The starting design was a helical minibinder modelled against the bacterial nucleoid-associated protein GWN91_02670. Its fifth helix formed most of the interface, lying against the target's helices.

Target sequence: MFEKLKFLKDLKSQAGQLKEILANEEVEGLAAMGKVKVLMDGNQKVLEVNIDPELVSQRESLQMALAEAFNDAVEKVHNLMAEKLKEYGVPGGMDLPGM

Starting design: SREERVRELLDSMDDEDRALLERFIREFPRYKEAYARRGIDVPFEIRTPEDVMELALDVFDEEEIEELRRRGRGGGRFQILKLMLLFAFAAANQ

The predicted pose of the binder on its target:
């Protein structure tokens, strides 16, 4: 029958709602003592990159700081998602160790 | 092909992504139980990593899947966390 297709269609609709919820969350990845900042939403969309002009003349340091700030932002999105998982937890006490 | 897309997604995963994926598979019966307590039967099983990637392809839009493929790093963890979150969110809102 079409029970699986109906379930997946409903689940895909819920995925769309979750995408909207995550789009309203923001994190900031930082590097170089705050001189490089990456703003990212909960869907890992990069919203803004800010670079202190002081770093513009320091190519290698800037490259390293950008990578660090991007990775920091990604890790913060993962942490945000783990926190929301705990919040939404399955009724009946789903508590996932190590999250 | 769909089989190739599944393989590409799995091949892009590091050991930490794989550990989280295996955790999702192991915990999937508990997600089914949560739906069952709400009177809703989940009409499929998740038993293998391939099953998880098939599910992701079914529920996430093409933009989300292509973004995951392009980034590589952290993409696998994000995808699995999002699947876990999706099931918890959906069960809570039923």
């Amino acid at each position: 029958m079409f029970e699986k297709l109906k379930f997946l269609k409903d689940l895909k609709s819920q995925a769309g709602q979750l995408k909207e919820i995550l789009a309203n969350e923001e994190v900031e990845g930082l590097a170089a003592m705050g001189k490089v900042k990456v703003l990212m939403d909960g869907n890992q969309k990069v919203l803004e990159v800010n670079i202190d002009p002081e770093l513009v003349s320091q190519r290698e340091s800037l490259q390293m700081a950008l990578a660090e700030a991007f990775n920091d932002a990604v890790e913060k999105v993962h942490n945000l998602m783990a926190e929301k998982l705990k919040e939404y937890g399955v009724p009946g006490g789903m508590d996932l160790p190590g999250m | 092909s769909r089989e190739e897309r599944v393989r590409e997604l799995l091949d892009s995963m590091d050991d930490e992504d794989r550990a989280l994926l295996e955790r999702f598979i192991r915990e999937f019966p508990r997600y089914k139980e949560a739906y069952a307590r709400r009177g809703i039967d989940v009409p499929f099983e998740i038993r293998t990593p391939e099953d998880v990637m098939e599910l992701a392809l079914d529920v996430f839009d093409e933009e989300e899947i292509e973004e995951l493929r392009r980034r590589g790093r952290g993409g696998g963890r994000f995808q699995i966390l999002k699947l876990m979150l999706l099931f918890a969110f959906a069960a809570a809102n039923q």

On that helix, binder F78 sat against target G42, N43, Q44, V77 and M81, while binder L85, L86, F87 and F89 covered a largely nonpolar surface including target L11, L18, I21 and Y88. Binder V42, P43 and F44 surrounded target F7, and binder D61 and E63 formed salt bridges with target K19. All structures and changes in binding described here were computed, not measured. Each mutant was compared with the baseline, the best design up to that point.

The binder replacement N93T left the ranking about the same. Asparagine and threonine, both small and polar, only grazed target Q14 from helix 5. The starting design remained the baseline.

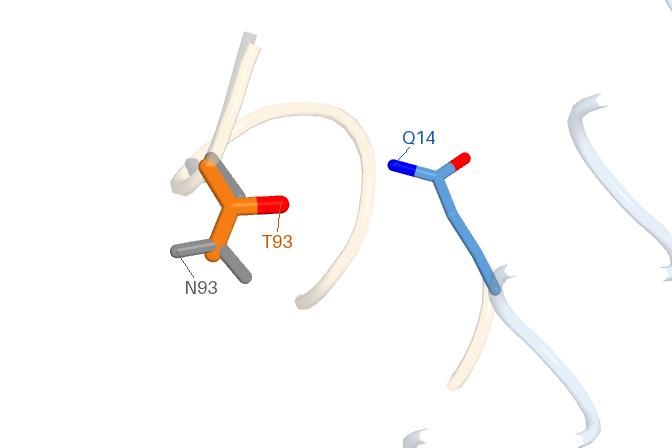
N93T beside target Q14, with the old side chain gray, the new one orange and target residues blue. The close-ups each come from a single predicted structure, whose polar contacts are dashed; some don't hold up in repeat predictions, and the text doesn't count them.

Y31R, L81I and K82M together ranked far lower. In helix 2, arginine lost the tyrosine's contacts with target V90 and M94, a nonpolar patch probably ill suited to a charge. The binder took a different pose, with its I81 leaving target H78, M81 and M99 for L18, and its M82 reaching target L18 and L85 as well as M81.

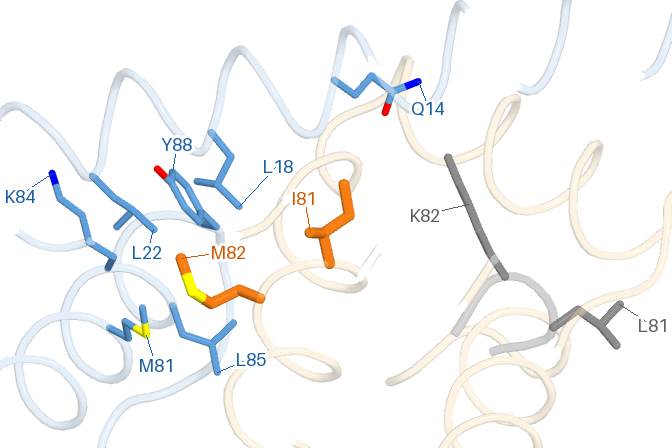
K82M and L81I near target L18, M81 and L85, with the old binder laid onto the new pose.

With I40V, V42W and D61A, predicted binding was weaker. Among these loop residues, binder V40 settled against target F7, and the bulky W42 reached both target F7 and L11. Alanine, however, could not keep the salt bridge to target K19, a loss that may have outweighed the added packing.

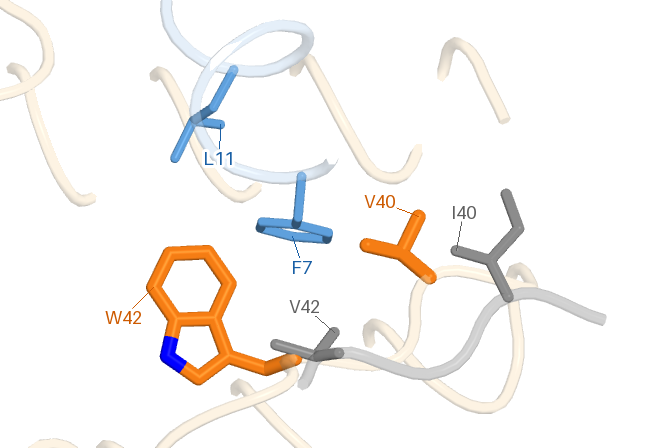
V42W and I40V with target F7 and L11.

M84P, in helix 5, was computed to be favorable and became the baseline. Methionine had touched target L85 and L96, whereas proline kept only L96, and some contacts elsewhere disappeared too. Proline restricts the backbone and may have altered how the helix sat, but the contacts did not explain the gain.

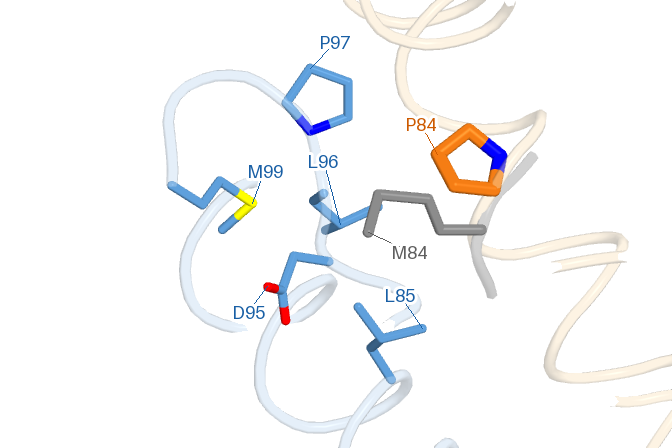
M84P with target L85, L96 and P97.

The mutant carrying R23T, V59E and F89M ranked far lower. In helix 3, binder V59 had rested against target L11 and K12; glutamate kept only L11, placing a charge beside a hydrophobic side chain. Binder M89 lost the phenylalanine's contacts with target Q14 and I21, and binder T23 met target M94 instead of P97. The pose shifted, and a new salt bridge from binder R38 to target D10 evidently did not compensate.

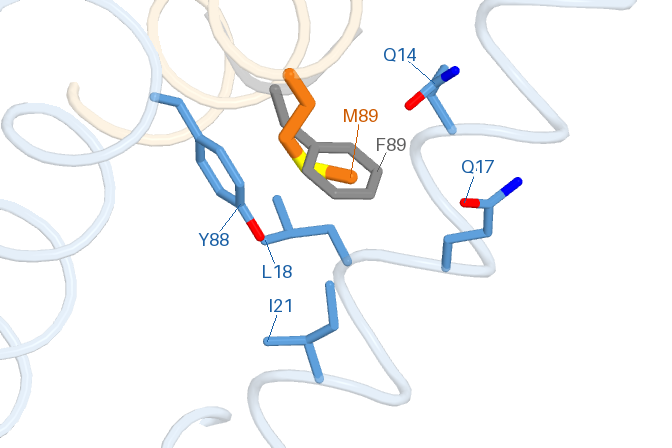
F89M among target Q14, Q17, L18, I21 and Y88.

Predicted binding was much weaker for L20V, V59D and Q94N. No reliable pose emerged, so the new contacts were unknown. Binder L20 and Q94 had been peripheral, which made V59D the likeliest cause: aspartate is charged, favors helices poorly and would sit beside target L11.

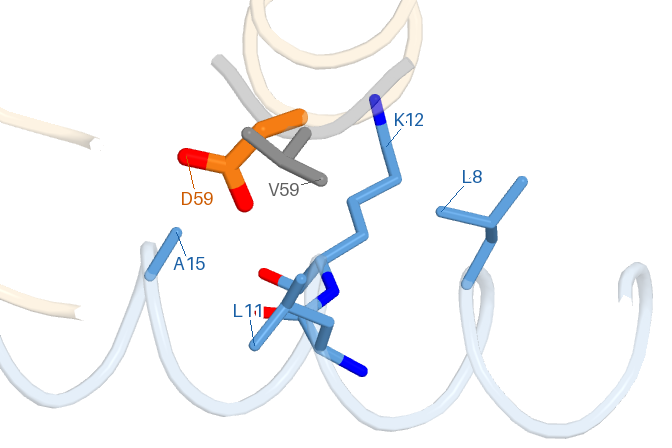
V59D near target L8, L11 and K12, with the mutant laid onto the earlier pose.

L20P, Y31R and E63R were computed to be strongly unfavorable. Binder R31 only brushed target M94, where tyrosine had made firm contact. Reversing the charge at binder position 63 removed its salt bridge to target K19, and the one from binder D61 went too. Proline at position 20 made no lasting contact and may also have disturbed helix 2.

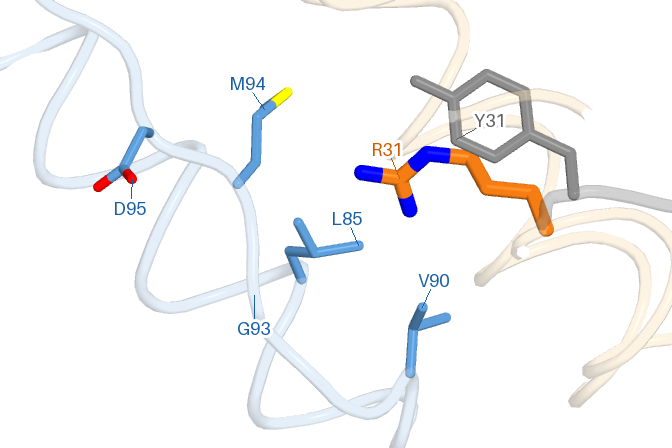
Y31R near target L85, V90, G93 and M94.

Combining R30K, L55Q and A88V gave a far lower ranking, and the binder could not be placed with confidence. All the original residues had touched the target only lightly. Glutamine at binder position 55 may have weakened the binder's own hydrophobic packing, or branched valine may have crowded target L85, Y88 and V90, but no contacts were available to tell.

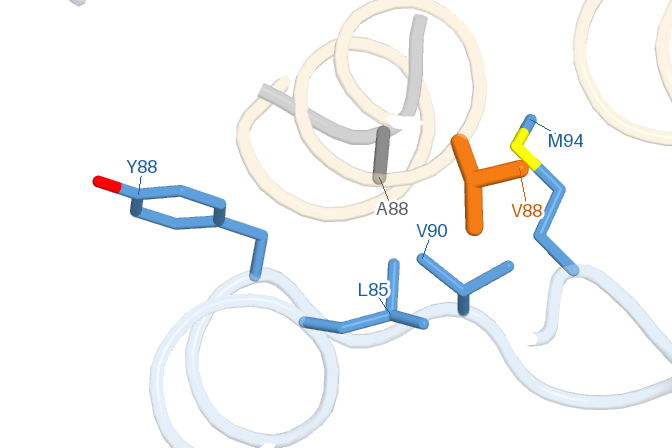
A88V near target L85, Y88 and V90, with the mutant laid onto the earlier pose.

For Y31F, F78Y and F89Y, predicted binding was much weaker. Each replacement only removed or added a hydroxyl, and each ring kept its partners. Binder Y89 even gained a hydrogen bond to target Q17, although binder A90 and N93 lost hold of target Q14. These small differences did not account for so large a drop.

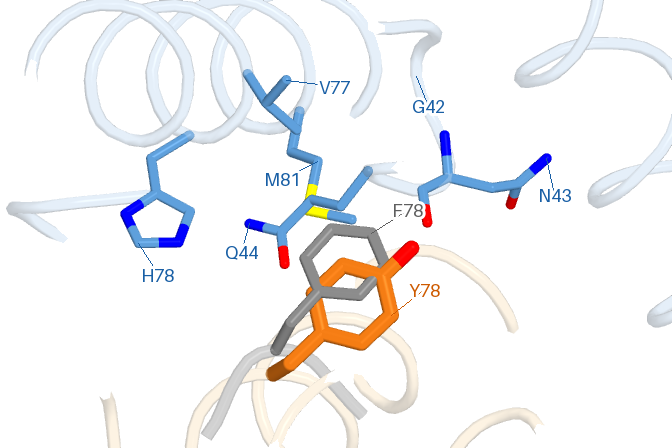
F78Y with target N43, Q44 and M81.

E8R, D15R and L55R ranked far lower, with no trustworthy pose. Binder E8 and D15 had made no persistent contact with the target, and binder L55 had lain at the edge of target L8 and L11. The added positive charge may have been unwelcome near the target's lysines, or losing the leucine may have destabilized the binder.

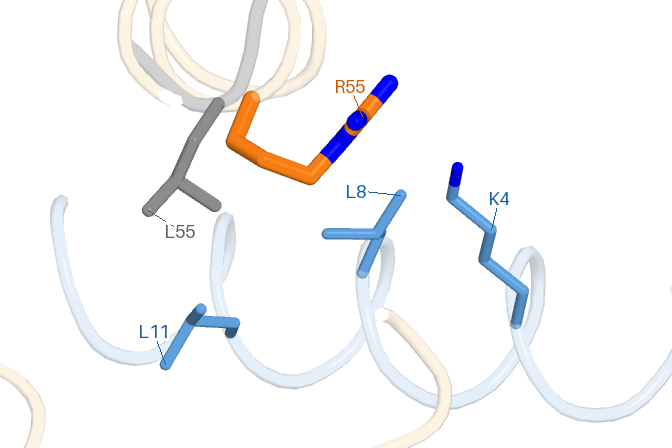
L55R near target K4, L8 and L11, with the mutant laid onto the earlier pose.

A36R, P84M and F89L were computed to be unfavorable. Binder position 36 stayed clear of the target, while the restored methionine at 84 met target L85 instead of L96 in a shifted pose. Leucine at 89 kept target I21 and Y88 but lost Q14, Q17 and L18. Both the smaller side chain and the reversal of M84P could have contributed.

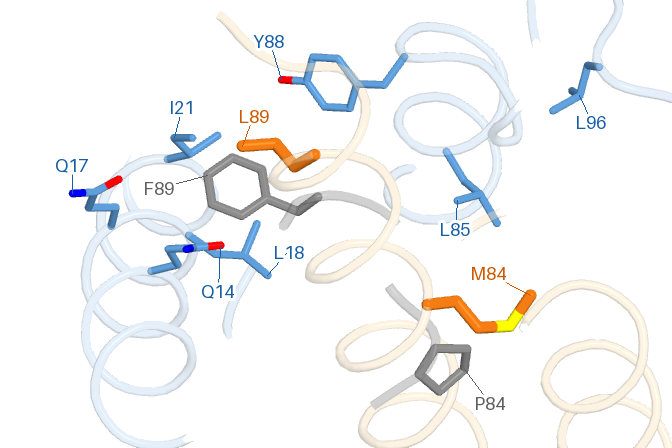
F89L and P84M with target L18, I21, L85, Y88 and L96.

Y31F, I40V and A88S ranked higher, and all were carried into the baseline. Without the hydroxyl, binder F31 touched target V90 as well as M94, plausibly a better match for that nonpolar patch. Binder V40 and S88 made only light contacts, like their predecessors, and binder K82 gained a hydrogen bond to target N43. No replacement could be credited alone.

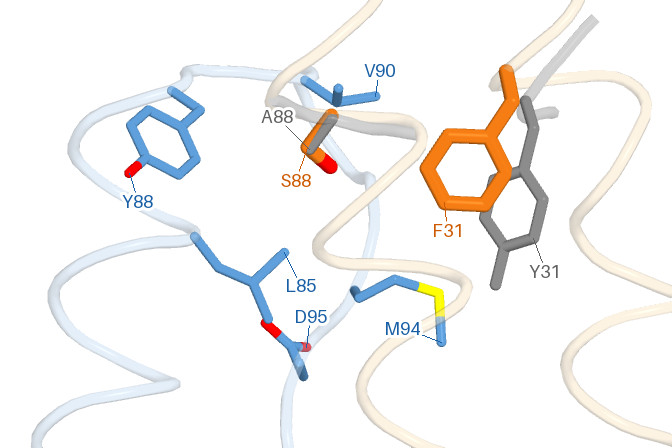
A88S and Y31F with target L85, Y88, V90 and M94.

Predicted binding was weaker with F78Y, F89L and A91L. Binder Y78 kept the ring's contacts and added a hydrogen bond to the backbone of target G42, while binder L91 just reached target P91. Leucine at 89 again lost target Q14 and Q17, suggesting that it covered this site less well than phenylalanine.

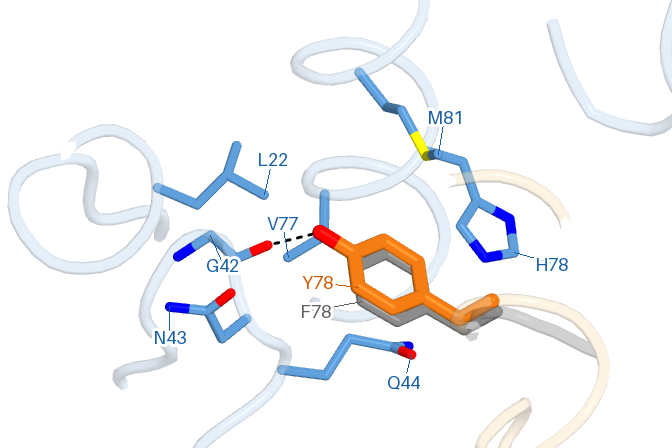
F78Y with target G42, N43, Q44, V77, H78 and M81.

Y35F, R73M and F78Y were computed to be favorable and together joined the baseline. Binder F35 stayed against target F7. In the loop before helix 5, arginine had made no stable contact, whereas binder M73 lay against target V74 and formed a backbone hydrogen bond to target H78. Binder Y78 bonded to the backbone of target G42 and also reached target L96. Either set of new contacts may have helped, though F78Y had also appeared in lower-ranking mutants.

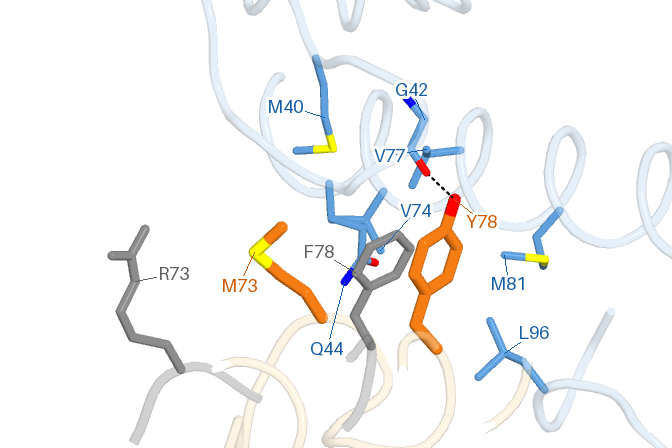
F78Y and R73M with target G42, Q44, V74, V77, M81 and L96.

On its own, F87Y made predicted binding much weaker. The helix 5 ring still met target L11, but the pose shifted and binder D61, E63 and E64 all lost target K19. The hydroxyl probably could not be accommodated in this hydrophobic spot without moving the binder.

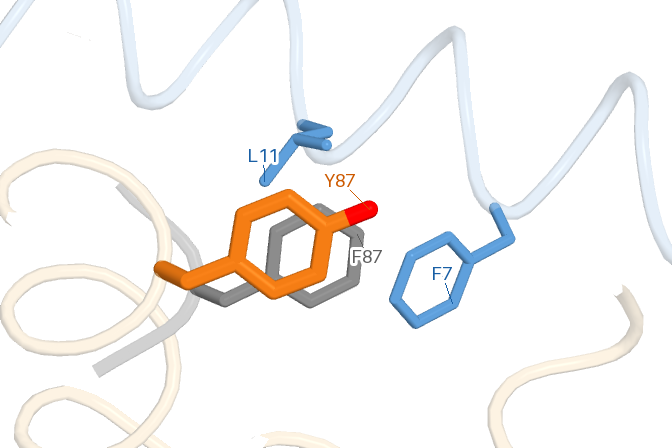
F87Y with target F7 and L11.

A mutant with F44Y, M73N and S88Q ranked far lower. Binder Y44 kept target K4 and F7 but lost L8, and binder N73 gave up the methionine's close contact with target V74 and the backbone bond to H78. Binder Q88 extended to target L85 and V90. Each replacement brought a polar group toward nonpolar surface, which may explain the decline.

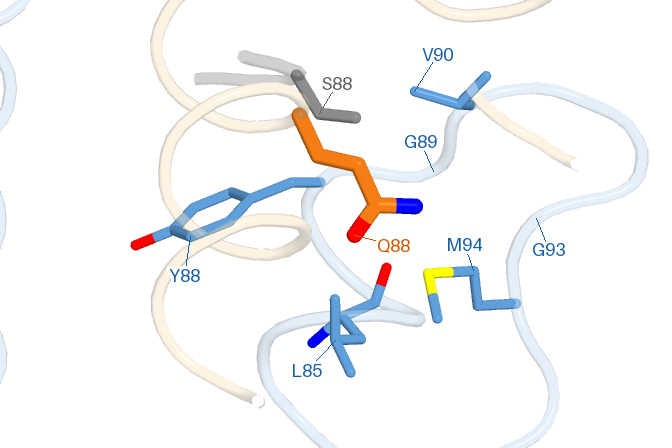
S88Q with target L85, Y88 and V90.

The best design overall carried Y31F, Y35F, I40V, R73M, F78Y, M84P and A88S. It ranked far higher than the starting design, and its interface was predicted with confidence.

Final design: SREERVRELLDSMDDEDRALLERFIREFPRFKEAFARRGVDVPFEIRTPEDVMELALDVFDEEEIEELRRRGMGGGRYQILKLPLLFSFAAANQ

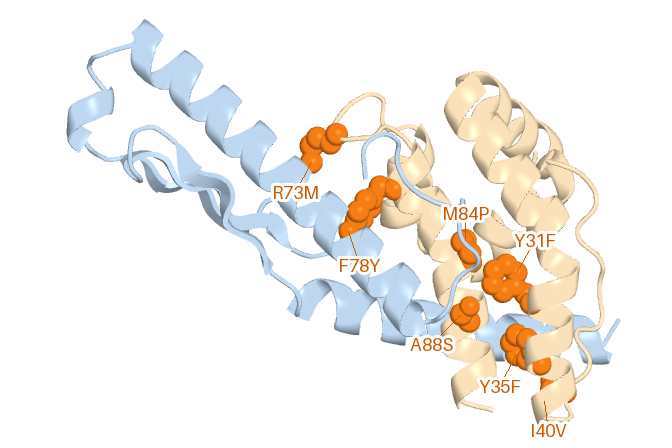
The final complex, with the target pale blue, the binder pale orange and side chains that differ from the start as orange spheres.

For this target, the predictions favored a hydrophobic face on binder helix 5: leucines at 81, 85 and 86, F87 against target L11, and F89 spanning target Q14, Q17, L18, I21 and Y88. They also favored proline over methionine at binder position 84, and a small residue at 88. Around this core, the preferred binder side chains were nonpolar at 31 for target M94, at 35, 42 and 44 for target F7, at 59 for target L11 and at 73 for target V74. Polar groups fitted where they had partners, as with binder Y78 at the target G42 backbone and acidic binder residues 61 and 63 at target K19.

The clearest thing to avoid was a hydroxyl on the ring at binder position 87. Charges at binder positions 31, 55 or 59, any replacement of F89, and loss of the acids facing target K19 also accompanied weaker predicted binding, although these were only tried alongside other replacements.